User: The target is a serine/threonine protein kinase from Streptomyces, possibly only one domain of it, and the binder is a nanobody. Each chain is numbered sequentially.
Target: MLSAAPATASPAPGFLAPDQLPPHASSPWRAGDVTDGLPDPEPFCMDGALPDEPGGTHHRVYGTEYDTGAVQVTVVSRTPEAAGELAARLERRAAGCAADWQAENPDGTADGQDYGTVDAGDSAHVYGVHTAPPESEHGVSLFGIAREGSTVTLVRWAQMGTLDDAPVDAFRGTTATAVHNLRH
Starting nanobody: QVQLQESGGGLVQAGGSLRLSCAASGTTVKNNKMGWYRQAPGKERELVASIRLFDITKYADSVKGRFTISRDNAKNTVYLQMNSLKPEDTAVYYCAVDRGLLLPFSSKYDYWGQGTQVTVSS

This is the structural model for those sequences.
């Protein structure tokens, strides 16, 4: 019986392996399957910013035995120009994340940091966000946003804590690796 | 809007079994930390069981071996199977979700259900 040939898309971009995330002092990382579409819910501060292109959007979820986790979302855009616009939009969301959270949470506090570019791919940039609700745990996120050609990747690392607890140098390396993996 | 709806509570004789369900809407159960808590009259709410990413589970000592937390991602539902029930298990049982993996941490658990009563008669 002849089946319809599967849509022969370019191979899906490579995703981070669990050992390519910043090392956790007390637990190995585990990774779920690479999954079609967007994660649900969408990553912090990225609601509505990521397209869900059929066959072009994938994600992978990572975790430890603690409240440290990560997610990678990769979007293959139609053109390098569209990918550039998407990357710029995601960077604006990351840069404004603390202020946006603060506006929705007036009784808390938030702080954002721009950790600068990473020398990888066509573009790569790292941001940090700390959120402090008034009567619950503080949270910290690192965002790596990168582009190679028509492909954009977003990596978010997160746990309880503050920006002082965040493994920024290791995460810059993770972001570079995420971009390099897109070609494989 | 995130909503959690518990069901499956009721009256049961000691030694019996019940299965509680927590149907979620407005969020997924798959990637989030889900928990069951219970509160008896005059007592503090206590953790009964939790399940997090990769089905890592945790149980209160008082229920280990008798209770099992699980989830059905296709139905977006979390379960608590309660076997060998004792009168001491009588309480209102609450489902809760913590979405800190994909969203910022804002509390130990972000949202709670309304609760379902479990009454175990001697």
């Amino acid at each position: 019986m002849l089946s319809a040939a599967p849509a022969t898309a370019s191979p899906a971009p490579g995703f981070l392996a669990p050992d390519q995330l910043p090392p956790h002092a007390s637990s190995p990382w585990r990774a779920g399957d690479v999954t079609d579409g967007l994660p649900d819910p969408e990553p912090f501060c990225m609601d509505g910013a990521l397209p869900d292109e059929p066959g072009g959007t994938h994600h992978r979820v990572y975790g430890t035995e603690y409240d440290t986790g990560a997610v990678q979302v990769t979007v293959v855009s139609r053109t390098p120009e569209a990918a550039g616009e998407l990357a710029a939009r995601l960077e604006r969301r990351a840069a404004g994340c603390a202020a946006d959270w603060q506006a929705e949470n007036p009784d808390g506090t938030a702080d954002g940091q721009d950790y600068g570019t990473v020398d990888a791919g066509d573009s790569a940039h790292v941001y940090g966000v700390h959120t402090a609700p008034p009567e619950s745990e503080h949270g910290v996120s690192l965002f790596g946003i990168a582009r190679e050609g028509s492909t954009v990747t977003l990596v978010r690392w997160a746990q309880m804590g503050t920006l002082d607890d965040a493994p920024v140098d290791a995460f810059r390396g993770t972001t570079a690796t995420a971009v390099h993996n897109l070609r494989h | 809007q995130v909503q959690l709806q518990e069901s499956g509570g009721g009256l049961v004789q000691a030694g019996g079994s019940l299965r509680l369900s927590c149907a979620a809407s407005g969020t997924t159960v798959k990637n989030n930390k889900m928990g069951w808590y219970r509160q008896a009259p005059g007592k503090e709410r206590e953790l009964v069981a939790s399940i997090r990413l990769f089905d890592i589970t945790k149980y209160a000592d008082s229920v280990k071996g008798r209770f099992t937390i699980s989830r059905d991602n296709a139905k977006n539902t979390v379960y608590l199977q309660m076997n060998s029930l004792k009168p001491e298990d009588t309480a209102v049982y609450y489902c809760a979700v913590d979405r800190g993996l994909l969203l910022p941490f804002s509390s130990k658990y972000d949202y709670w259900g309304q609760g379902t009563q479990v009454t175990v008669s001697s």
Nothing here was measured in a lab: the structures are computed models, and every effect is called from the predicted interface alone. Round one makes two replacements in the nanobody, Thr28→Ala in CDR1 and Ser107→Asp in CDR3. What happens?

Reply: Predicted affinity stays about level, so the starting design remains the baseline. Thr28 only grazes the target's Asp40, whereas Ala28 hydrogen-bonds to it through its own backbone. At the other site, Ser107's backbone holds the target's Ser136, and Asp107 loses that bond. One polar contact gained and one lost may roughly cancel.

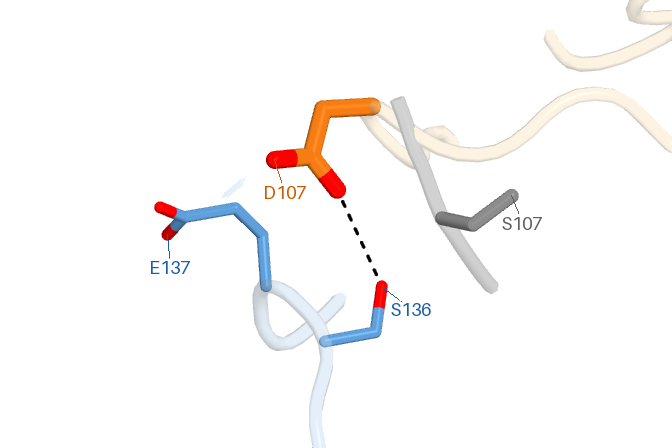
Ser107→Asp beside the target's Ser136 and Glu137, with the old side chain in gray, the new one in orange and target residues in blue. Only one of the repeated predictions is pictured each time, with dashes for its possible hydrogen bonds; the discussion ignores those that don't recur across predictions.

User: Next, from that same starting design: Phe54→Glu in CDR2, with Gly100→Leu and Ser106→Ile in CDR3.

Reply: Predicted affinity falls sharply, and the baseline stays. Phe54 lies against the target's Arg30, Ala31, Gly32 and Gly63. Gly100 has only slight contact with Arg156 and Ala158, and Ser106's backbone bonds to Ser136. With the replacements, the model no longer settles on a way of docking, so there are no new contacts to trust. Glutamate is charged and lacks the aromatic ring that does the packing, which may be part of the trouble, but the three changes can't be separated.

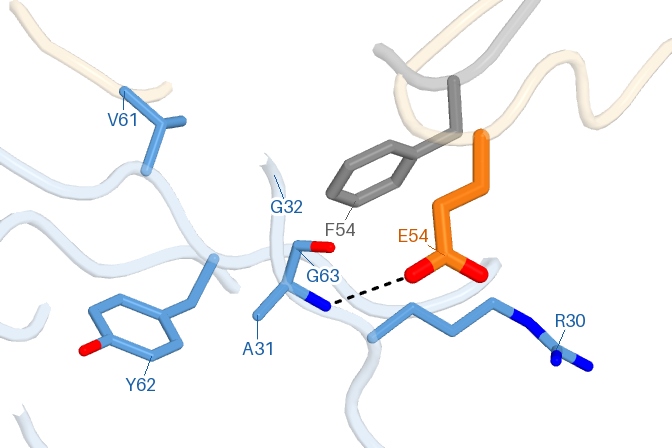
Phe54→Glu, drawn with the target's Arg30, Ala31, Gly32, Val61, Tyr62 and Gly63.

User: And Phe54→His, together with Leu101→Glu and Leu102→Ala in CDR3?

Reply: Another sharp fall in predicted affinity, with the baseline unchanged. Leu101 packs on the target's Gly69 and Ala70, and its backbone bonds to Arg156. Leu102 packs on Pro39, Pro41 and Val71, and its backbone bonds to both Phe44 and Arg156. Again the model finds no dependable placement for the variant. Glu101 puts a charge where a greasy side chain was packing, and Ala102 is much smaller than leucine, so lost hydrophobic contact is a likely contributor. How much His54 adds is unknown.

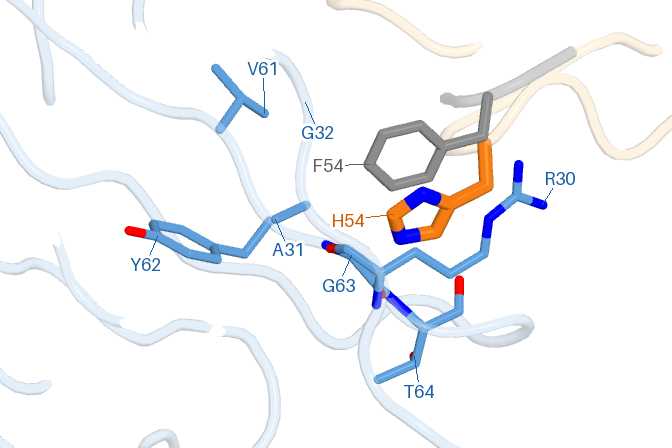
Phe54→His, with the variant laid onto the earlier design's pose, near the target's Arg30, Ala31, Gly32, Val61, Tyr62, Gly63 and Thr64.

User: Now three neighbours in CDR3 change at once: Leu103→Gly, Pro104→Gly and Phe105→Pro.

Reply: Predicted affinity rises, and this triple variant becomes the baseline. Leu103 had packed on the target's Pro41; Gly103 merely skims the stretch from Pro41 to Phe44, and Arg156. Pro104 had packed on Phe44, while Gly104 instead bonds to Arg156 through its backbone. Phe105 had rested on Asp67, Gln159 and Met160, and Pro105 moves to Phe44 and Thr131. Some contacts disappear, including Ser107's backbone bond to Ser136. Perhaps the smaller side chains let the loop fit this surface better, though no single replacement can claim the gain.

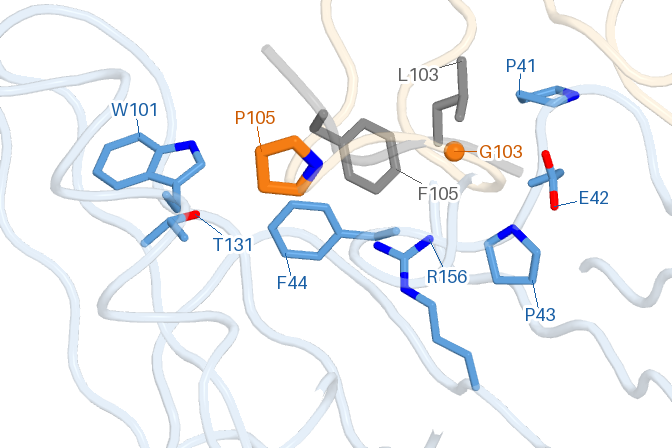
Leu103→Gly and Phe105→Pro, with the old binder laid onto the new pose, near the target's Pro41, Glu42, Pro43, Phe44, Trp101, Thr131 and Arg156.

User: On that new baseline, try Phe54→Leu with Gly100→Ala.

Reply: Predicted affinity falls, so both are dropped. Phe54 here touches the target's Arg30, Ala31, Gly32, Tyr62 and Gly63. Leu54 keeps Arg30, Ala31 and Tyr62, adds a backbone bond to Arg30, and loses the two glycines. Ala100 also gains a backbone bond, to Arg156. The whole binder shifts, and Arg52 gives up its bond to the backbone of Tyr66. Leucine is hydrophobic but not aromatic, which may matter here; even so, the new bonds make the fall hard to explain from contacts alone.

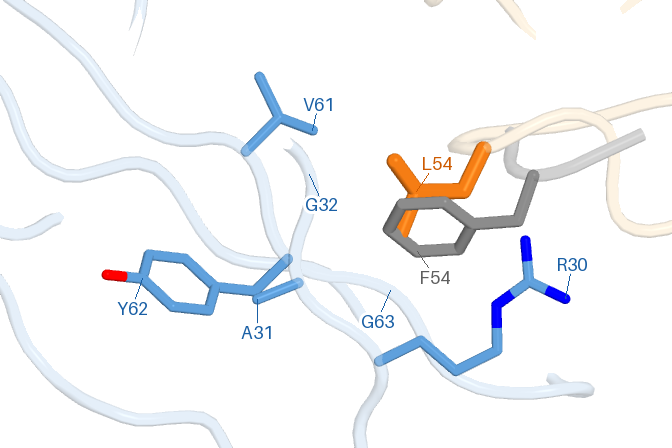
Phe54→Leu, shown with the target's Arg30, Ala31, Gly32, Val61, Tyr62 and Gly63.

User: What about Ile56→Val in CDR2, plus Leu102→Asn and Pro105→Ile in CDR3?

Reply: There is little change in predicted affinity, and the baseline holds. Ile56 packs on the target's Glu65, which Val56 touches only lightly. Leu102 leaves Pro41, Val61 and Arg156; as asparagine it packs on Pro133 and its backbone bonds to Thr131. Pro105 had sat on Phe44 and Thr131, while Ile105 sits on Thr68. The binder has moved, and contacts lost in one place seem to be made up in another. That is a different arrangement of similar predicted quality, not proof that each position tolerates its change.

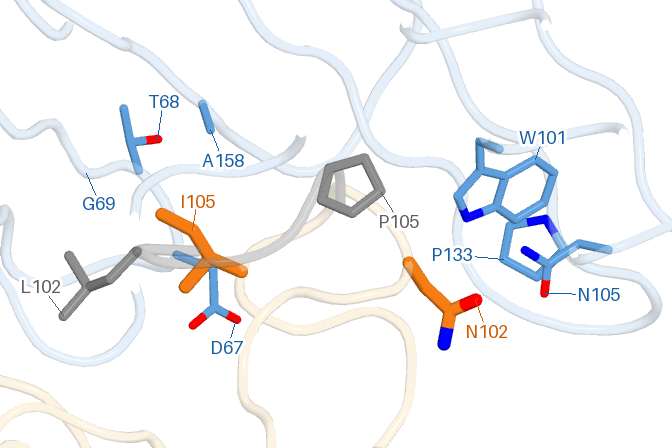
Leu102→Asn and Pro105→Ile, with the old binder laid onto the new pose, near the target's Asp67, Thr68, Gly69, Trp101, Asn105, Pro133 and Ala158.

User: Then Arg52→Lys in CDR2 and Gly104→Pro in CDR3, which puts the original proline back.

Reply: Predicted affinity rises, and both replacements join the baseline. Arg52 had bonded to the backbone of the target's Tyr66 and formed a salt bridge with Asp67. Lys52 gives up the salt bridge but reaches the backbones of both Glu65 and Tyr66, and packs on Glu65. Pro104 packs on Phe44, as it did at the start, while neighbouring Gly103 takes over the backbone bond to Arg156. A hydrophobic proline plausibly suits Phe44, but the gain belongs to the pair.

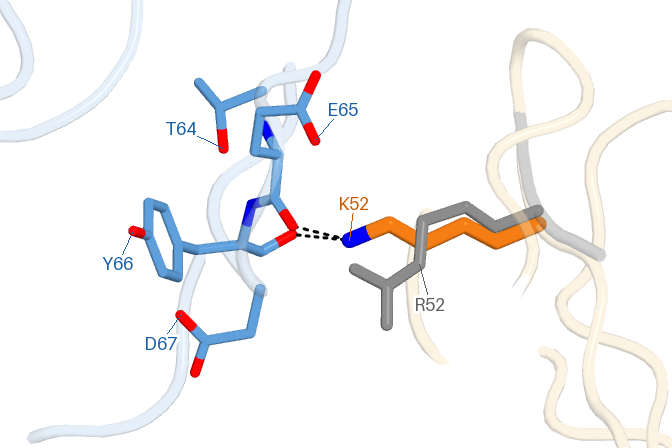
Arg52→Lys beside the target's Thr64, Glu65, Tyr66 and Asp67.

User: From there, Asn31→Gly in CDR1 and Pro105→Ala in CDR3.

Reply: Predicted affinity drops steeply, and the baseline keeps Asn31 and Pro105. The side chain of Asn31 bonds to the backbone of the target's Asp40; glycine has no side chain to do so and makes no lasting contact. Pro105 packs on Phe44 and Gly139, while the smaller Ala105 ends up on Gln159. Both sites lose something, so the blame can't be divided.

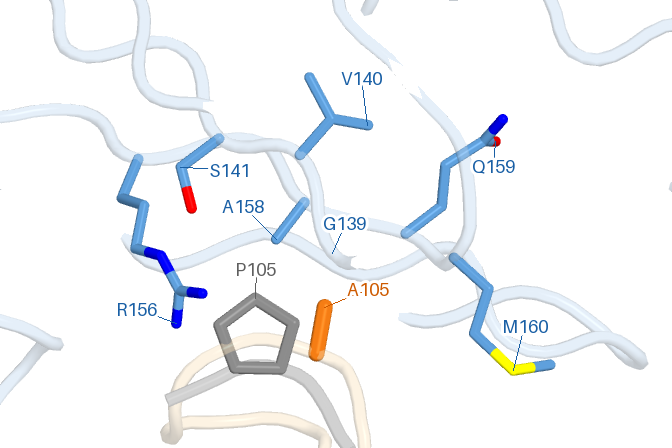
Pro105→Ala, drawn with the target's Gly139, Val140, Ser141, Arg156, Ala158, Gln159 and Met160.

User: Thr28 comes up again, this time as Thr28→Val, alongside Ser106→Pro in CDR3.

Reply: Predicted affinity falls a long way, and the baseline stands. Thr28 now bonds through its side chain to the backbone of the target's Asp40 and packs on it too. Val28 keeps the packing but, having no polar group in its side chain, can't make that bond. Ser106 only skims Met160, and Pro106 does little more against Trp101, Pro133 and Ser136. Nearby, Leu102 loses its backbone pairing with Phe44 and its packing on Val71. Lys52 gains a salt bridge with Asp67, evidently not enough to compensate.

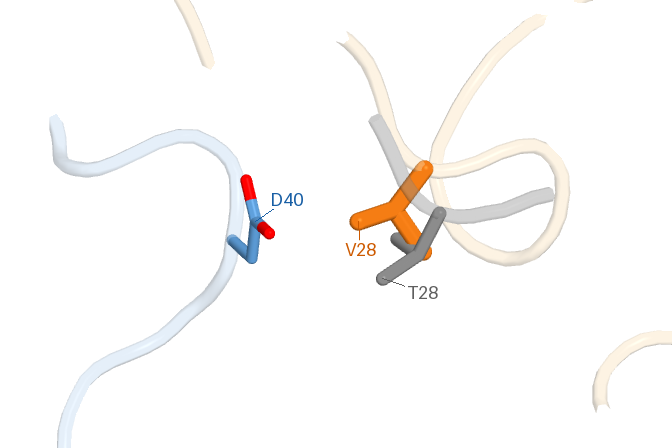
Thr28→Val next to the target's Asp40.

User: Two more in CDR3: Asp98→Asn and Ser107→Arg.

Reply: Predicted affinity rises, and the baseline now carries Asn98 and Arg107. Ser107 bonds through its side chain to the backbone of the target's Glu137. Arg107 forms salt bridges with Glu137 and Asp67, and also packs on Met160. A positive charge between two acids is a sensible match. Residue 98 has no lasting contact before or after, so its share is unclear, though the replacement does remove a negative charge from an acidic neighbourhood.

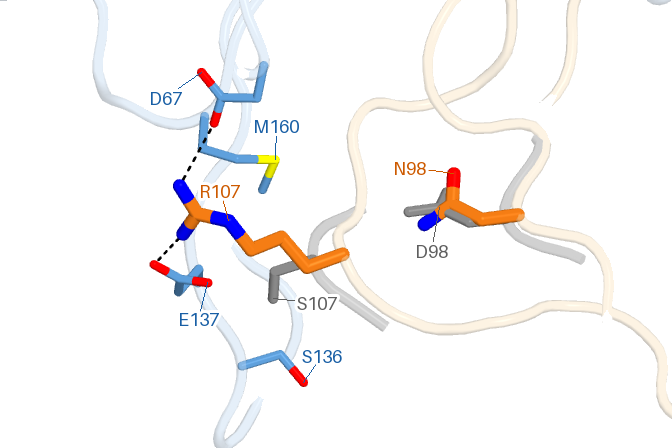
Ser107→Arg and Asp98→Asn near the target's Asp67, Ser136, Glu137 and Met160.

User: On the updated baseline, Thr27→Asn in CDR1 and Phe54→Thr in CDR2.

Reply: Predicted affinity falls sharply, and neither is kept. Thr27 has only a light touch on the target's Asp40, and Asn27 is similar, adding a brush with Leu38. Phe54 packs across Arg30, Ala31, Gly32 and Gly63; Thr54 keeps only Arg30, with an added backbone bond to it. Thr28, itself unchanged, loses all its hold on Asp40. Threonine is smaller than phenylalanine and has no ring, which may account for the lost packing.

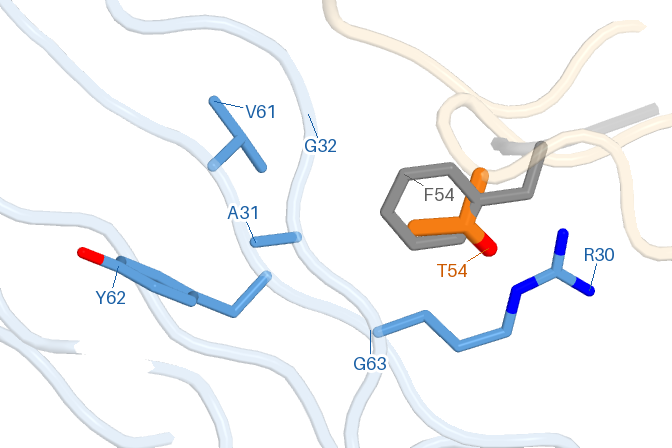
Phe54→Thr, with the target's Arg30, Ala31, Gly32, Val61, Tyr62 and Gly63.

User: Thr28→Lys, Leu102→Lys and Gly103→Ser, all together?

Reply: Predicted affinity falls sharply once more, leaving the baseline as it was. Lys28 still packs on the target's Asp40 but loses both of threonine's hydrogen bonds. Lys102 finds a salt bridge with Asp47 and stays on Pro41, yet gives up Val71 and the backbone bonds to Phe44 and Arg156. Ser103 keeps its backbone bond to Arg156. Arg99 and Arg107 each lose a salt bridge, to Asp40 and Asp67 respectively. One new charge pair apparently doesn't repay so much disruption.

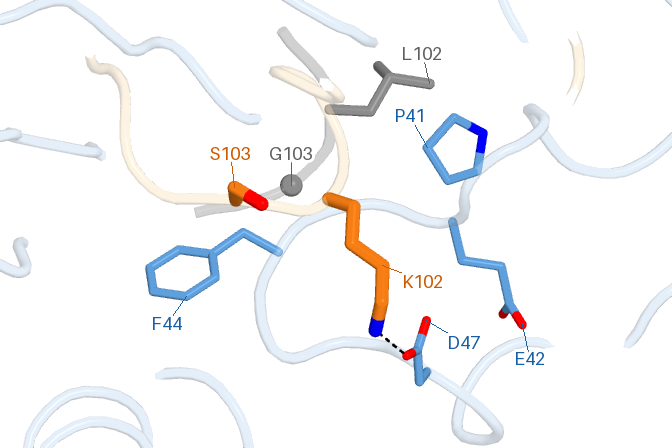
Leu102→Lys and Gly103→Ser, with the old binder laid onto the new pose, near the target's Pro41, Glu42, Phe44 and Asp47.

User: Phe54→Thr again, now paired with Lys30→Gln in CDR1.

Reply: Predicted affinity falls, though less severely than when Thr54 came with Asn27. Thr54 only skims the target's Arg30 and loses the rest of phenylalanine's packing. Lys30 had a faint contact with Thr35, and Gln30 has none that lasts. Arg99 also loses its salt bridge with Asp40. The baseline is unchanged, and the lost aromatic packing is again a reasonable suspect.

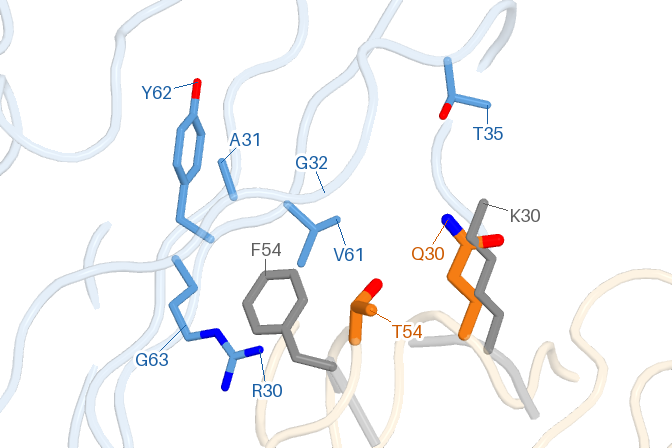
Phe54→Thr and Lys30→Gln, with the target's Arg30, Ala31, Gly32, Thr35, Val61, Tyr62 and Gly63.

User: Asn32→Pro in CDR1 with Leu53→Ile in CDR2?

Reply: Predicted affinity falls sharply, and the baseline stays put. Leu53 packs on the target's Val61, and so does Ile53, a side chain of like size and character. Asn32 lightly touches Asp40 and Pro41, and Pro32 touches nothing steadily. Meanwhile Thr28's backbone bond and Arg99's salt bridge, both to Asp40, disappear. Suspicion leans towards Pro32, but the pair was never split.

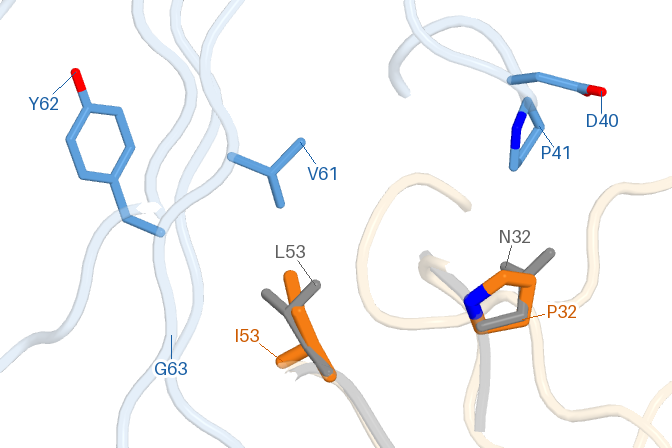
Leu53→Ile and Asn32→Pro near the target's Asp40, Pro41, Val61, Tyr62 and Gly63.

User: And Thr28→Gly, Phe54→Leu and Arg99→Asp?

Reply: Predicted affinity falls sharply, so the baseline is kept. Gly28 loses every contact with the target's Asp40. Arg99 had a salt bridge with Asp40 and packed on Pro41; Asp99 has neither, and its negative charge would be expected to repel Asp40. Leu54 holds Arg30 and Ala31 and reaches Val61 and Tyr62, but leaves both glycines. The binder shifts, and Arg107 loses both its salt bridges.

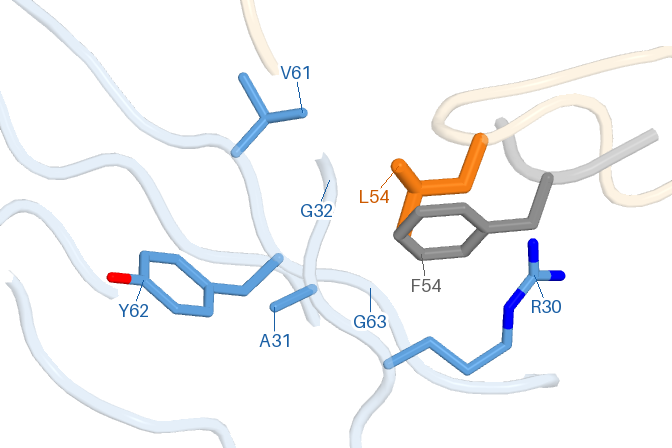
Phe54→Leu, drawn with the target's Arg30, Ala31, Gly32, Val61, Tyr62 and Gly63.

User: Which design comes out on top overall?

Reply: The baseline set by Asp98→Asn and Ser107→Arg is the overall best, with predicted affinity far above the start. It differs from the starting nanobody by Lys52, Asn98, Gly103, Pro105 and Arg107; Pro104 is back to the original residue.
Final nanobody: QVQLQESGGGLVQAGGSLRLSCAASGTTVKNNKMGWYRQAPGKERELVASIKLFDITKYADSVKGRFTISRDNAKNTVYLQMNSLKPEDTAVYYCAVNRGLLGPPSRKYDYWGQGTQVTVSS

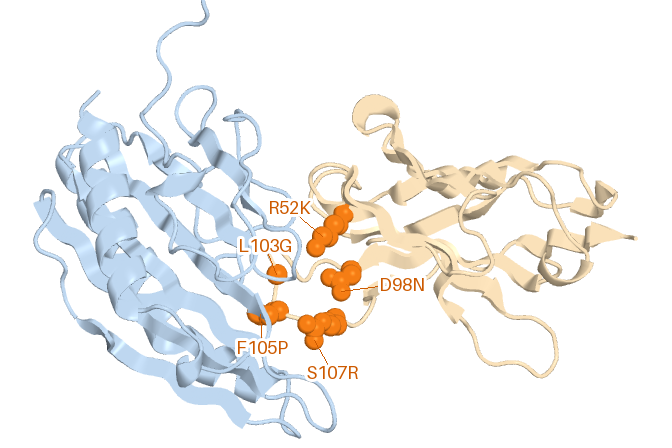
The whole final complex, with the target in pale blue, the binder in pale orange and the side chains that differ from the start as orange spheres.

User: So what does this target want from a binder?

Reply: The predictions favor an aromatic side chain at position 54, against the target's Arg30, Ala31, Gly32 and Gly63. Glu, His, Leu and Thr all appear there only in variants that fall, though always with other changes.

Around the target's Asp40, they favor small polar side chains at 28 and 31 and a positive charge at 99. Once Thr28 is bonded to Asp40, Val, Lys and Gly all come with sharp falls; Ala was about level earlier, when that bond was absent. Position 107 favors arginine, facing Asp67 and Glu137, and Lys52 suits the backbones of Glu65 and Tyr66.

In CDR3, the favored pattern is hydrophobic Leu101 and Leu102, then a small Gly103, then prolines at 104 and 105 near Phe44. Leu102 became Asn without loss only in a shifted pose, as part of a group.

Best avoided are acids facing the target's acidic patches, and replacements that trade away hydrophobic packing for a single new polar contact. Since most changes came in groups, these are leads to test one at a time.